# Mutational analysis of a minibinder designed against a phage protein

## Target and site

The target is a phage protein, possibly a single domain of a longer chain. Its binding site is a hydrophobic patch formed largely by strand residues, bordered by loops and acidic side chains. The binder is a helical protein of 82 residues.

Target sequence: MRVYIAGPMSGIPGFNRSEFHSAATLLSGDGHVVLNPAILPDGLEQREYMDICCAMIRCADGVYMLDGWENSAGARAENALAEKLGMVVMYQGDQFS

Starting binder sequence: SAERRAIEARLRAAIRARDFDAALDLLAELIERSRPVERVRIAKRYFAVILFLRPTPEPLERYRREVPALRRQLRRYRRRAR

Predicted structure:
């Protein structure tokens, strides 16, 4: 599947980018095509990040929600959009390990 | 019920064993034994897990067909319950 990764990013100690990259590696290893917003450069405006990420979500078949997404307004918006579009939604906390 | 819990335990074991054909059959059985108000949530959860572990088109096509059908069933059930 084409999979977009959603979760808290800015404002998190340690910049949470490592969690996005770890998830991207795992999902790619399982044969998914990963759309990872953490590859985007710093220095864009919030509107520009939102436009790019919205395009990524619209290209995806599913969304992988990282732990802590409930505390991020951006991730909550992306969750709601994915649900409205009838996309496959997987939560990191629901992994079978 | 104990029977429903046993089916769900078998479903989770099938997923861990990557026996996705058995997992899809057990998911269908679990959905049938679940209360109408819970069926969409159960289907979405277990289809998502299976799809993320087996990135092939067949389970995705089933998800895209079956979940909307369950949503239509739930809406009909709720109208009759009024």
């Amino acid at each position: 599947m084409r999979v977009y990764i959603a979760g808290p990013m800015s404002g998190i100690p340690g910049f949470n980018r490592s969690e996005f990259h770890s998830a991207a590696t795992l999902l790619s290893g399982d044969g998914h095509v990963v759309l990872n917003p953490a590859i985007l450069p710093d220095g864009l405006e919030q509107r520009e990040y939102m436009d790019i990420c919205c395009a990524m979500i619209r290209c995806a078949d599913g969304v992988y929600m990282l732990d802590g997404w409930e505390n991020s307004a951006g991730a909550r918006a992306e969750n709601a959009l994915a649900e409205k579009l009838g996309m496959v939604v997987m939560y990191q906390g629901d992994q079978f390990s | 019920s104990a029977e429903r819990r046993a089916i769900e335990a078998r479903l989770r074991a099938a997923i861990r064993a990557r026996d996705f054909d058995a997992a899809l059959d057990l998911l269908a059985e679990l959905i049938e034994r679940s209360r109408p108000v819970e069926r969409v949530r159960i289907a979405k959860r277990y289809f998502a897990v299976i799809l993320f572990l087996r990135p092939t088109p067949e389970p995705l096509e089933r998800y895209r067909r079956e979940v909307p059908a369950l949503r239509r069933q739930l809406r009909r059930y709720r109208r009759r319950a009024r």

The patch includes target Met1, Val3, Leu27, Val63, Tyr64, Val88 and Met90, with His32, Asp61, Glu83, Asp94 and Phe96 around it. Binder helix 3 lies across the patch, flanked by helices 1 and 4. All structures, and all verdicts on whether binding rises, falls or holds, come from computation rather than measurement. Each mutant is built on and compared with the incumbent, the best design up to that point. Mutations always refer to the binder.

## Helix 3 and the hydrophobic patch

The p.Ala48Val mutant is predicted to bind worse than the starting design. Ala48 in helix 3 rests against target Met90, whereas with valine the binder cannot be placed reliably. The helix probably lies too close to the target here to admit a branched side chain.

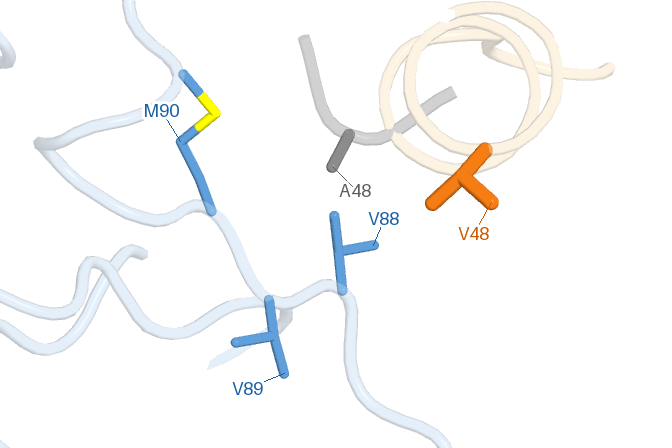
The p.Ala48Val mutant is overlaid on the earlier pose near target Val88, Val89 and Met90, with the old side chain gray, the new one orange and target residues blue. The close-ups each come from a single predicted structure, whose polar contacts are dashed; some don't hold up in repeat predictions, and the text doesn't count them.

With p.Lys44Ile, predicted binding is reduced. Lys44, a turn earlier in the helix, forms a salt bridge with target Glu83. Isoleucine has no charge to offer that carboxylate, which may be why the mutant's position on the target becomes uncertain.

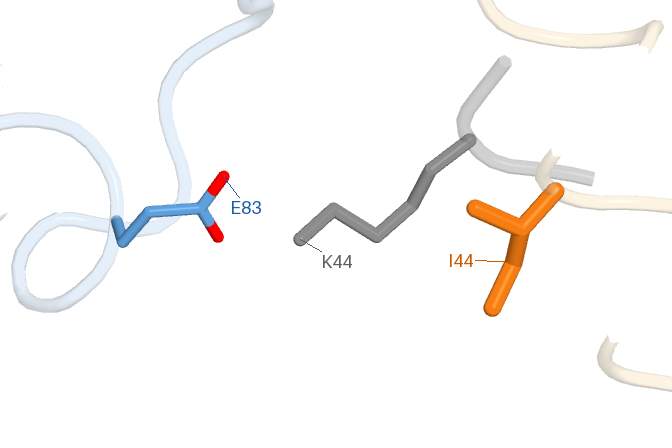
The p.Lys44Ile mutant is superposed on the earlier pose beside target Glu83.

The mutation p.Phe52Asp is predicted to impair binding. Phe52 sits in helix 3 at the centre of the patch, against target Met1, Val3, Leu27, Val63, Tyr64, Val88 and Met90, while its backbone hydrogen-bonds to target His32. No dependable complex emerges with aspartate, which would fill little of this pocket and bring a charge into nonpolar surroundings.

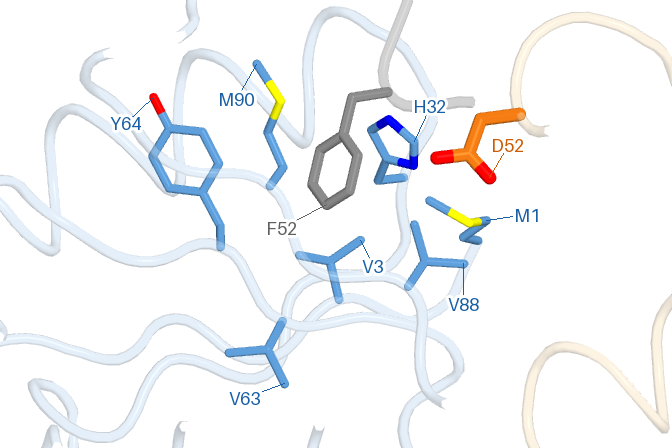
The p.Phe52Asp mutant is laid over the earlier pose among target Met1, Val3, His32, Val63, Tyr64, Val88 and Met90.

The double mutant p.Leu51Tyr/p.Phe52Tyr comes out behind in the prediction. Leu51 covers target Met1 and Val88, next to the Phe52 pocket. The tyrosines add bulk and hydroxyl groups that this surface may not accommodate, and the binding mode is left unresolved. Their separate effects are unknown.

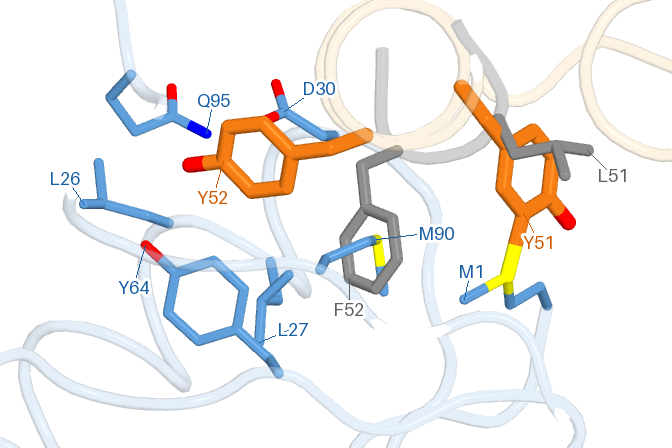
The p.Leu51Tyr/p.Phe52Tyr mutations appear with target Met1, Leu26, Leu27, Asp30, Tyr64, Met90 and Gln95.

For p.Pro36Val, predicted binding is improved, and this mutant becomes the incumbent. Neither residue at this helix 3 position makes a lasting contact with the target, so the interface offers no explanation. Replacing proline restores a backbone amide hydrogen and might affect how the helix forms.

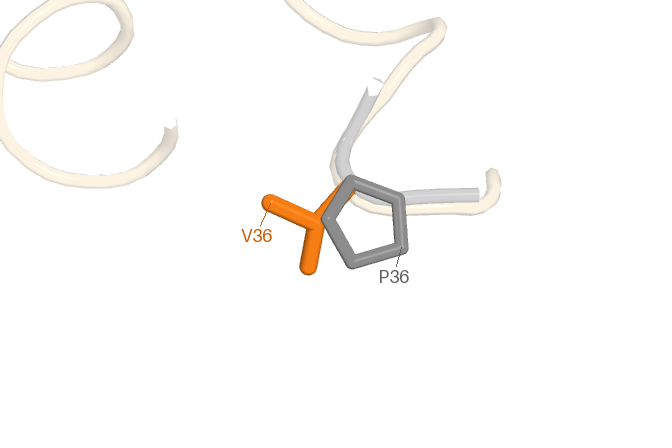
The p.Pro36Val mutation is shown with no target residue close enough to draw.

The p.Phe52Trp mutant is a far poorer predicted binder. Phenylalanine still fills the pocket between target Met1, Val3, Leu27, Tyr64, Val88 and Met90 in the incumbent, but tryptophan gives no trustworthy placement. Aromatic character alone is apparently insufficient, and the larger indole may simply not fit.

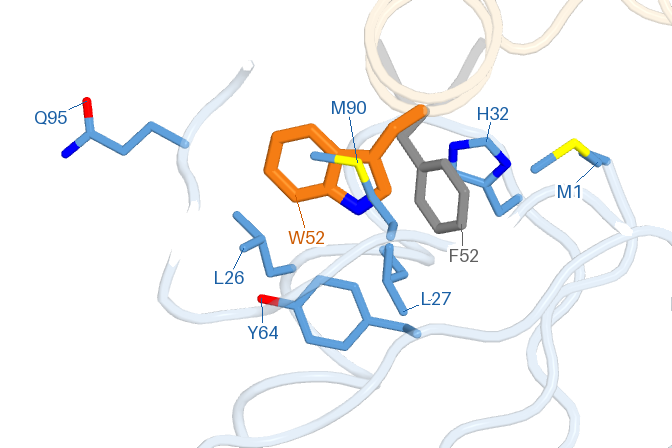
The p.Phe52Trp mutation is drawn with target Met1, Leu26, Leu27, His32, Tyr64, Met90 and Gln95.

Predicted binding is reduced by p.Lys44Ala. The salt bridge to target Glu83 is no longer possible, and the arrangement of the complex is doubtful. Since a small, helix-favoring residue also fails to replace lysine, loss of the long, charged side chain is a likelier cause than the branching of isoleucine.

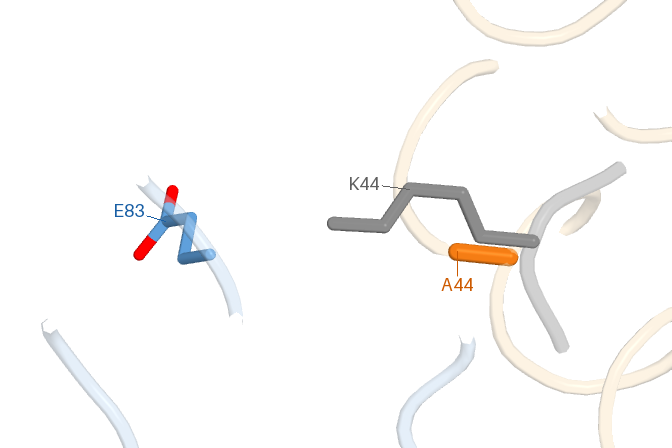
The p.Lys44Ala mutation is shown beside target Glu83.

## The flanking helices and the central pocket

With p.Arg12Ile, predicted binding is essentially unchanged, and the incumbent stays. Arg12 in helix 1 leans on target Phe96, and isoleucine does the same. The contact seems to need only some side-chain surface against the ring, with no requirement for charge.

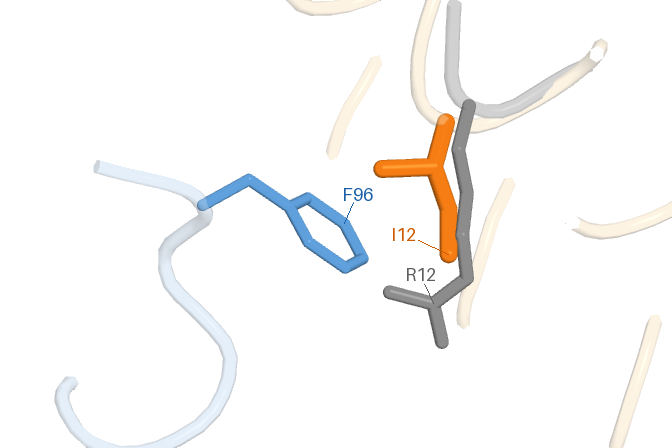
The p.Arg12Ile mutation is shown next to target Phe96.

The p.Arg12His/p.Phe52Trp mutant is predicted to bind much worse. It alters both the contact with target Phe96 and the central pocket, and yields no credible docked structure. Tryptophan alone already causes a large predicted loss, so little can be learned about histidine at position 12.

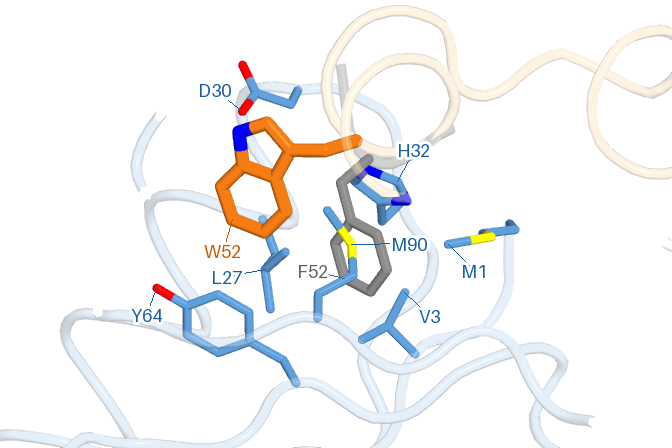
The p.Phe52Trp mutation of this pair appears with target Met1, Val3, Leu27, Asp30, His32, Tyr64 and Met90.

The mutation p.Tyr63Phe is predicted to improve binding and is carried forward. In the starting design, Tyr63 of helix 4 hydrogen-bonds to the backbone of target Met87, but in the incumbent it only lies against target Val88. Phenylalanine contacts both Met87 and Val88. Removing a hydroxyl that no longer has a steady partner on the target plausibly lets the ring settle more closely.

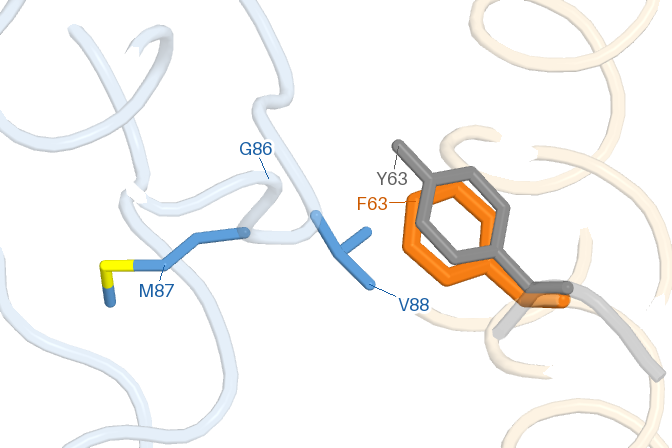
The p.Tyr63Phe mutation is drawn alongside target Gly86, Met87 and Val88.

The p.Arg12Leu/p.Phe52Val mutant falls far behind in the prediction. The original residues meet target Phe96 and the central pocket, respectively, while the mutant has no well-defined position. Valine is hydrophobic but probably too short to fill the pocket. The tolerance of isoleucine at position 12 makes Val52 the likelier cause, although neither mutation is tested alone.

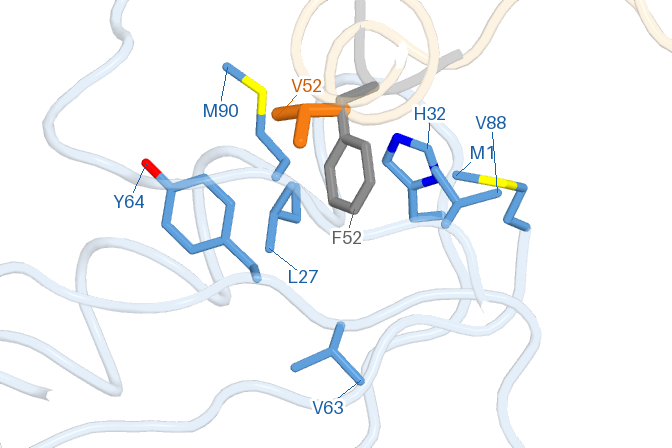
The p.Phe52Val mutation is overlaid on the earlier pose among target Met1, Leu27, His32, Val63, Tyr64, Val88 and Met90.

With p.Ala48Leu, predicted binding is sharply reduced. The close fit of alanine against target Met90 gives way to an unreliable model of the complex. Leucine, unlike valine, suits a helix well, so the result with both points to a lack of room.

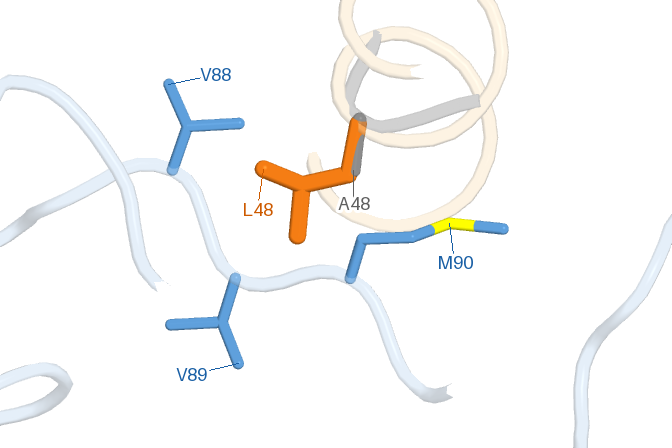
The p.Ala48Leu mutant is superposed on the earlier pose near target Val88, Val89 and Met90.

## The loop, the periphery and their links to the patch

The p.Pro55Ala mutant is a much poorer predicted binder. Pro55, in the loop between helices 3 and 4, rests on target His32, and with alanine the binder finds no convincing orientation. The proline ring may both supply a contact surface and restrain the loop just beyond Phe52.

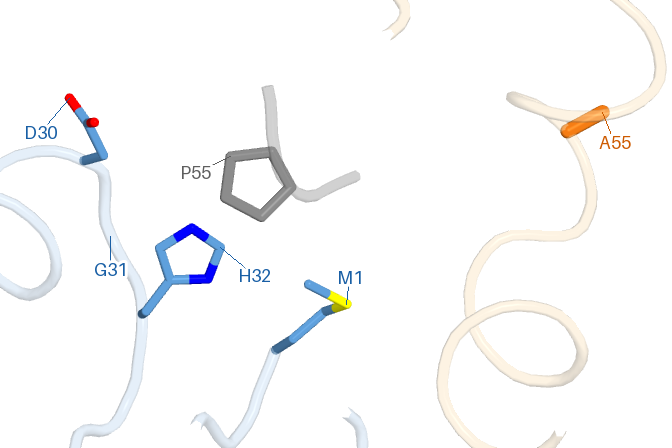
The p.Pro55Ala mutant is laid over the earlier pose near target Met1, Asp30, Gly31 and His32.

The p.Arg4Pro/p.Arg5Ala mutant comes out ahead in the prediction and replaces the incumbent. Both positions lie near the start of helix 1 and make no persistent target contact before or after mutation. The pair removes positive charge and puts proline near a helix start, where it is often tolerated, but the contacts do not account for the gain.

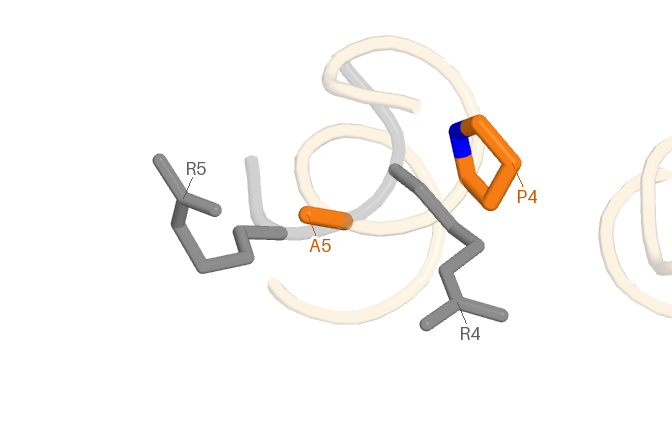
The p.Arg4Pro/p.Arg5Ala mutations are shown with no target residue within drawing range.

The mutation p.Phe52Asn is predicted to impair binding severely. The ring's contacts with target Met1, Val3, Leu27, Tyr64, Val88 and Met90 are replaced by no dependable interface. Asparagine is neutral, so charge cannot be the whole problem with aspartate. Together, the mutants at this position suggest a pocket that selects for both shape and nonpolar character.

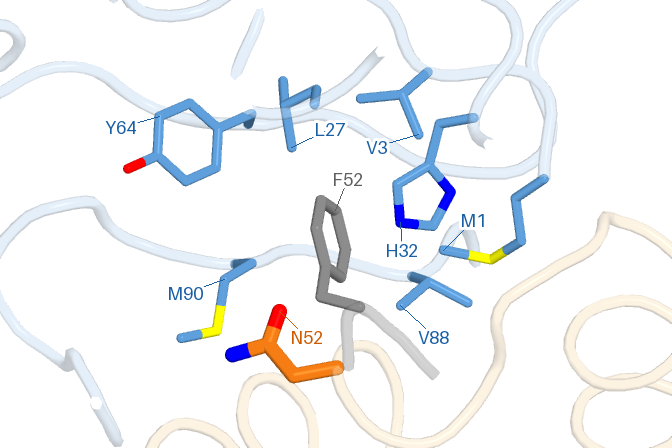
The p.Phe52Asn mutant is overlaid on the earlier pose among target Met1, Val3, Leu27, His32, Tyr64, Val88 and Met90.

The p.Arg54His mutant is predicted to bind better, and the mutation is retained. Neither arginine nor histidine at this loop position engages the target consistently. Elsewhere, binder Arg71 in helix 4 gains a salt bridge to target Glu83. The loop may subtly adjust how that helix lies, though any such link is an inference.

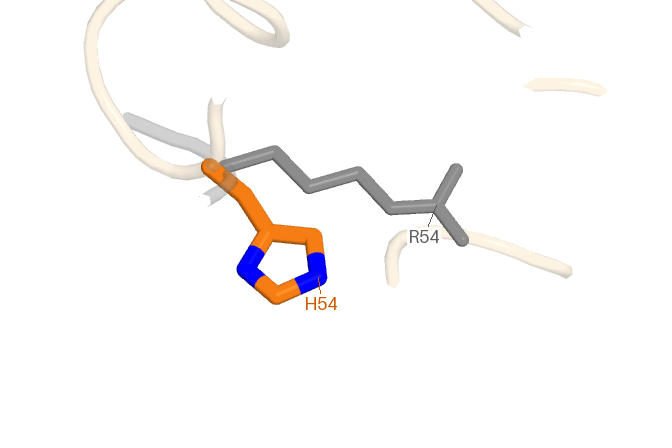
The p.Arg54His mutation is shown with no target residue near enough to include.

Predicted binding is improved by p.Val49Ile/p.Leu53Ala, which becomes the incumbent. In helix 3, Ile49 keeps the contacts of valine with target Met90 and Phe96, while position 53 has no steady target contact in either form. Binder Ala48 regains its contact with target Met90, and Phe52 its contact with target Val63, both having lapsed along the way. The helix may seat more snugly, but the gain cannot be assigned to either mutation alone.

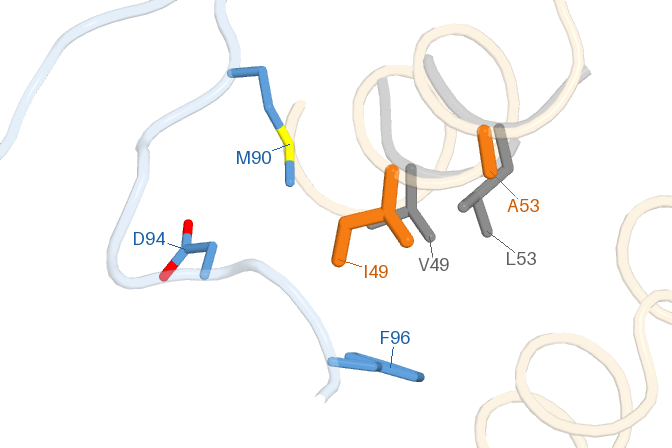
The p.Val49Ile/p.Leu53Ala mutations appear with target Met90, Asp94 and Phe96.

The p.Ile15Val/p.Phe63Leu mutant is predicted to bind far worse. Ile15 in helix 1 contacts target Phe96 and Phe63 contacts target Met87 and Val88, whereas neither smaller replacement holds on to the target. The binder shifts. Its Leu60 leaves target Met1 and Asp61, and its Arg64 loses a salt bridge to Asp61, although Arg45 now lies against target Asp94. Trimming both flanks appears to unseat helix 4, with the share of each mutation unknown.

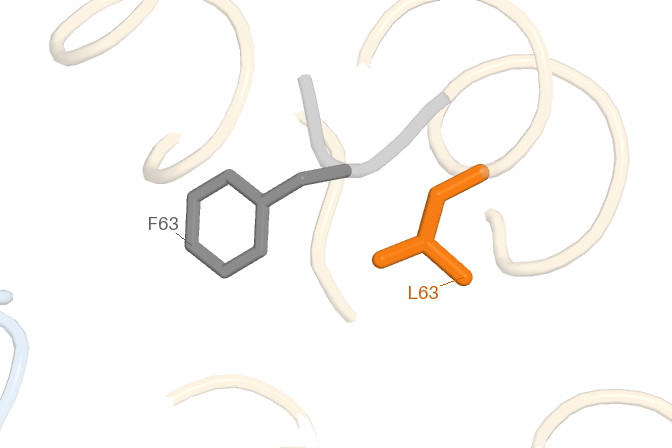
The p.Phe63Leu mutation is shown with the earlier binder laid onto the new pose and no target residue close enough to draw.

With p.Arg45His/p.Pro55Lys, predicted binding is greatly reduced. Arg45 in helix 3, initially salt-bridged to target Asp94, only grazes it in the incumbent, while Pro55 still rests on target His32. Neither new residue keeps a stable contact, the binder moves, and Phe52 parts from target Val63. Given the alanine result, losing proline is a plausible cause, though His45 may contribute.

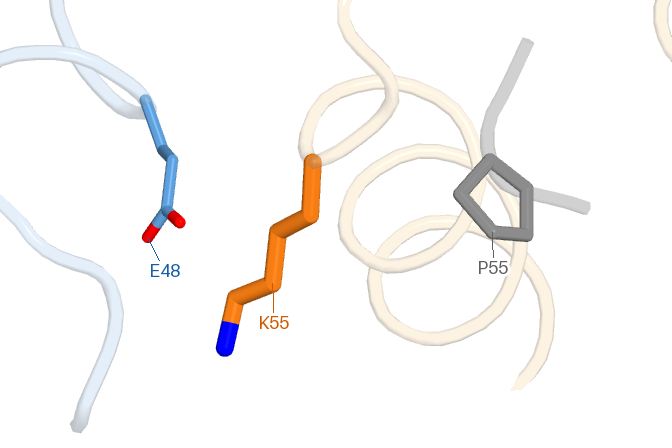
The p.Pro55Lys mutation is shown near target Glu48, with the earlier binder laid onto the new pose.

## The resulting interface

The best design overall carries p.Arg4Pro/p.Arg5Ala/p.Pro36Val/p.Val49Ile/p.Leu53Ala/p.Arg54His/p.Tyr63Phe. It is predicted to bind far better than the starting design, and its interface is modelled with confidence.

Final binder sequence: SAEPAAIEARLRAAIRARDFDAALDLLAELIERSRVVERVRIAKRYFAIILFAHPTPEPLERFRREVPALRRQLRRYRRRAR

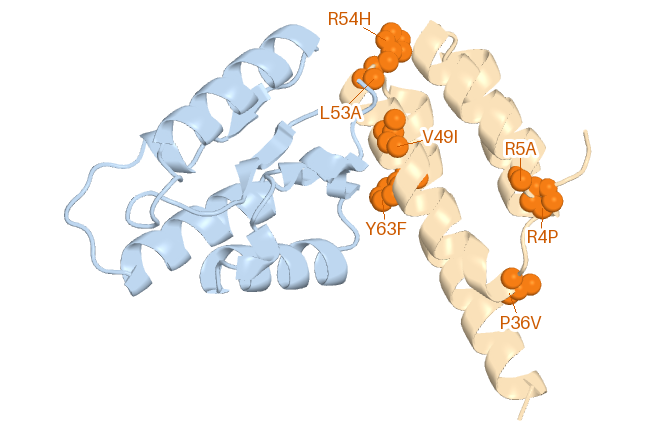
The whole final complex is shown with the target pale blue, the binder pale orange and side chains that differ from the start as orange spheres.

## What the target wants from a binder

The predictions favor phenylalanine at binder position 52, filling the hydrophobic pocket while its backbone hydrogen-bonds to target His32. Around it they favor a small alanine at 48 against target Met90, and proline at 55 against His32. Binder Leu51 covers target Met1 and Val88 and Ile49 meets target Met90 and Phe96, although neither position is varied alone.

On the flanks, phenylalanine is preferred to tyrosine at binder position 63, facing target Met87 and Val88, and Leu60 lies on target Met1 and Asp61. Binder residues 12, 15 and 16 gather around target Phe96, with arginine or isoleucine serving equally at 12. Basic side chains suit the acidic rim: binder Lys44 and Arg71 pair with target Glu83, and Arg64 with target Asp61. Only Lys44 among these is tested directly.

The predictions argue against enlarging residue 48, removing the lysine at 44, replacing Pro55, shrinking residues 15 and 63 together, or putting a polar or bulkier residue in place of Phe52. Several predicted gains come from positions with no steady target contact, so the surrounding scaffold is worth varying while these central contacts are preserved.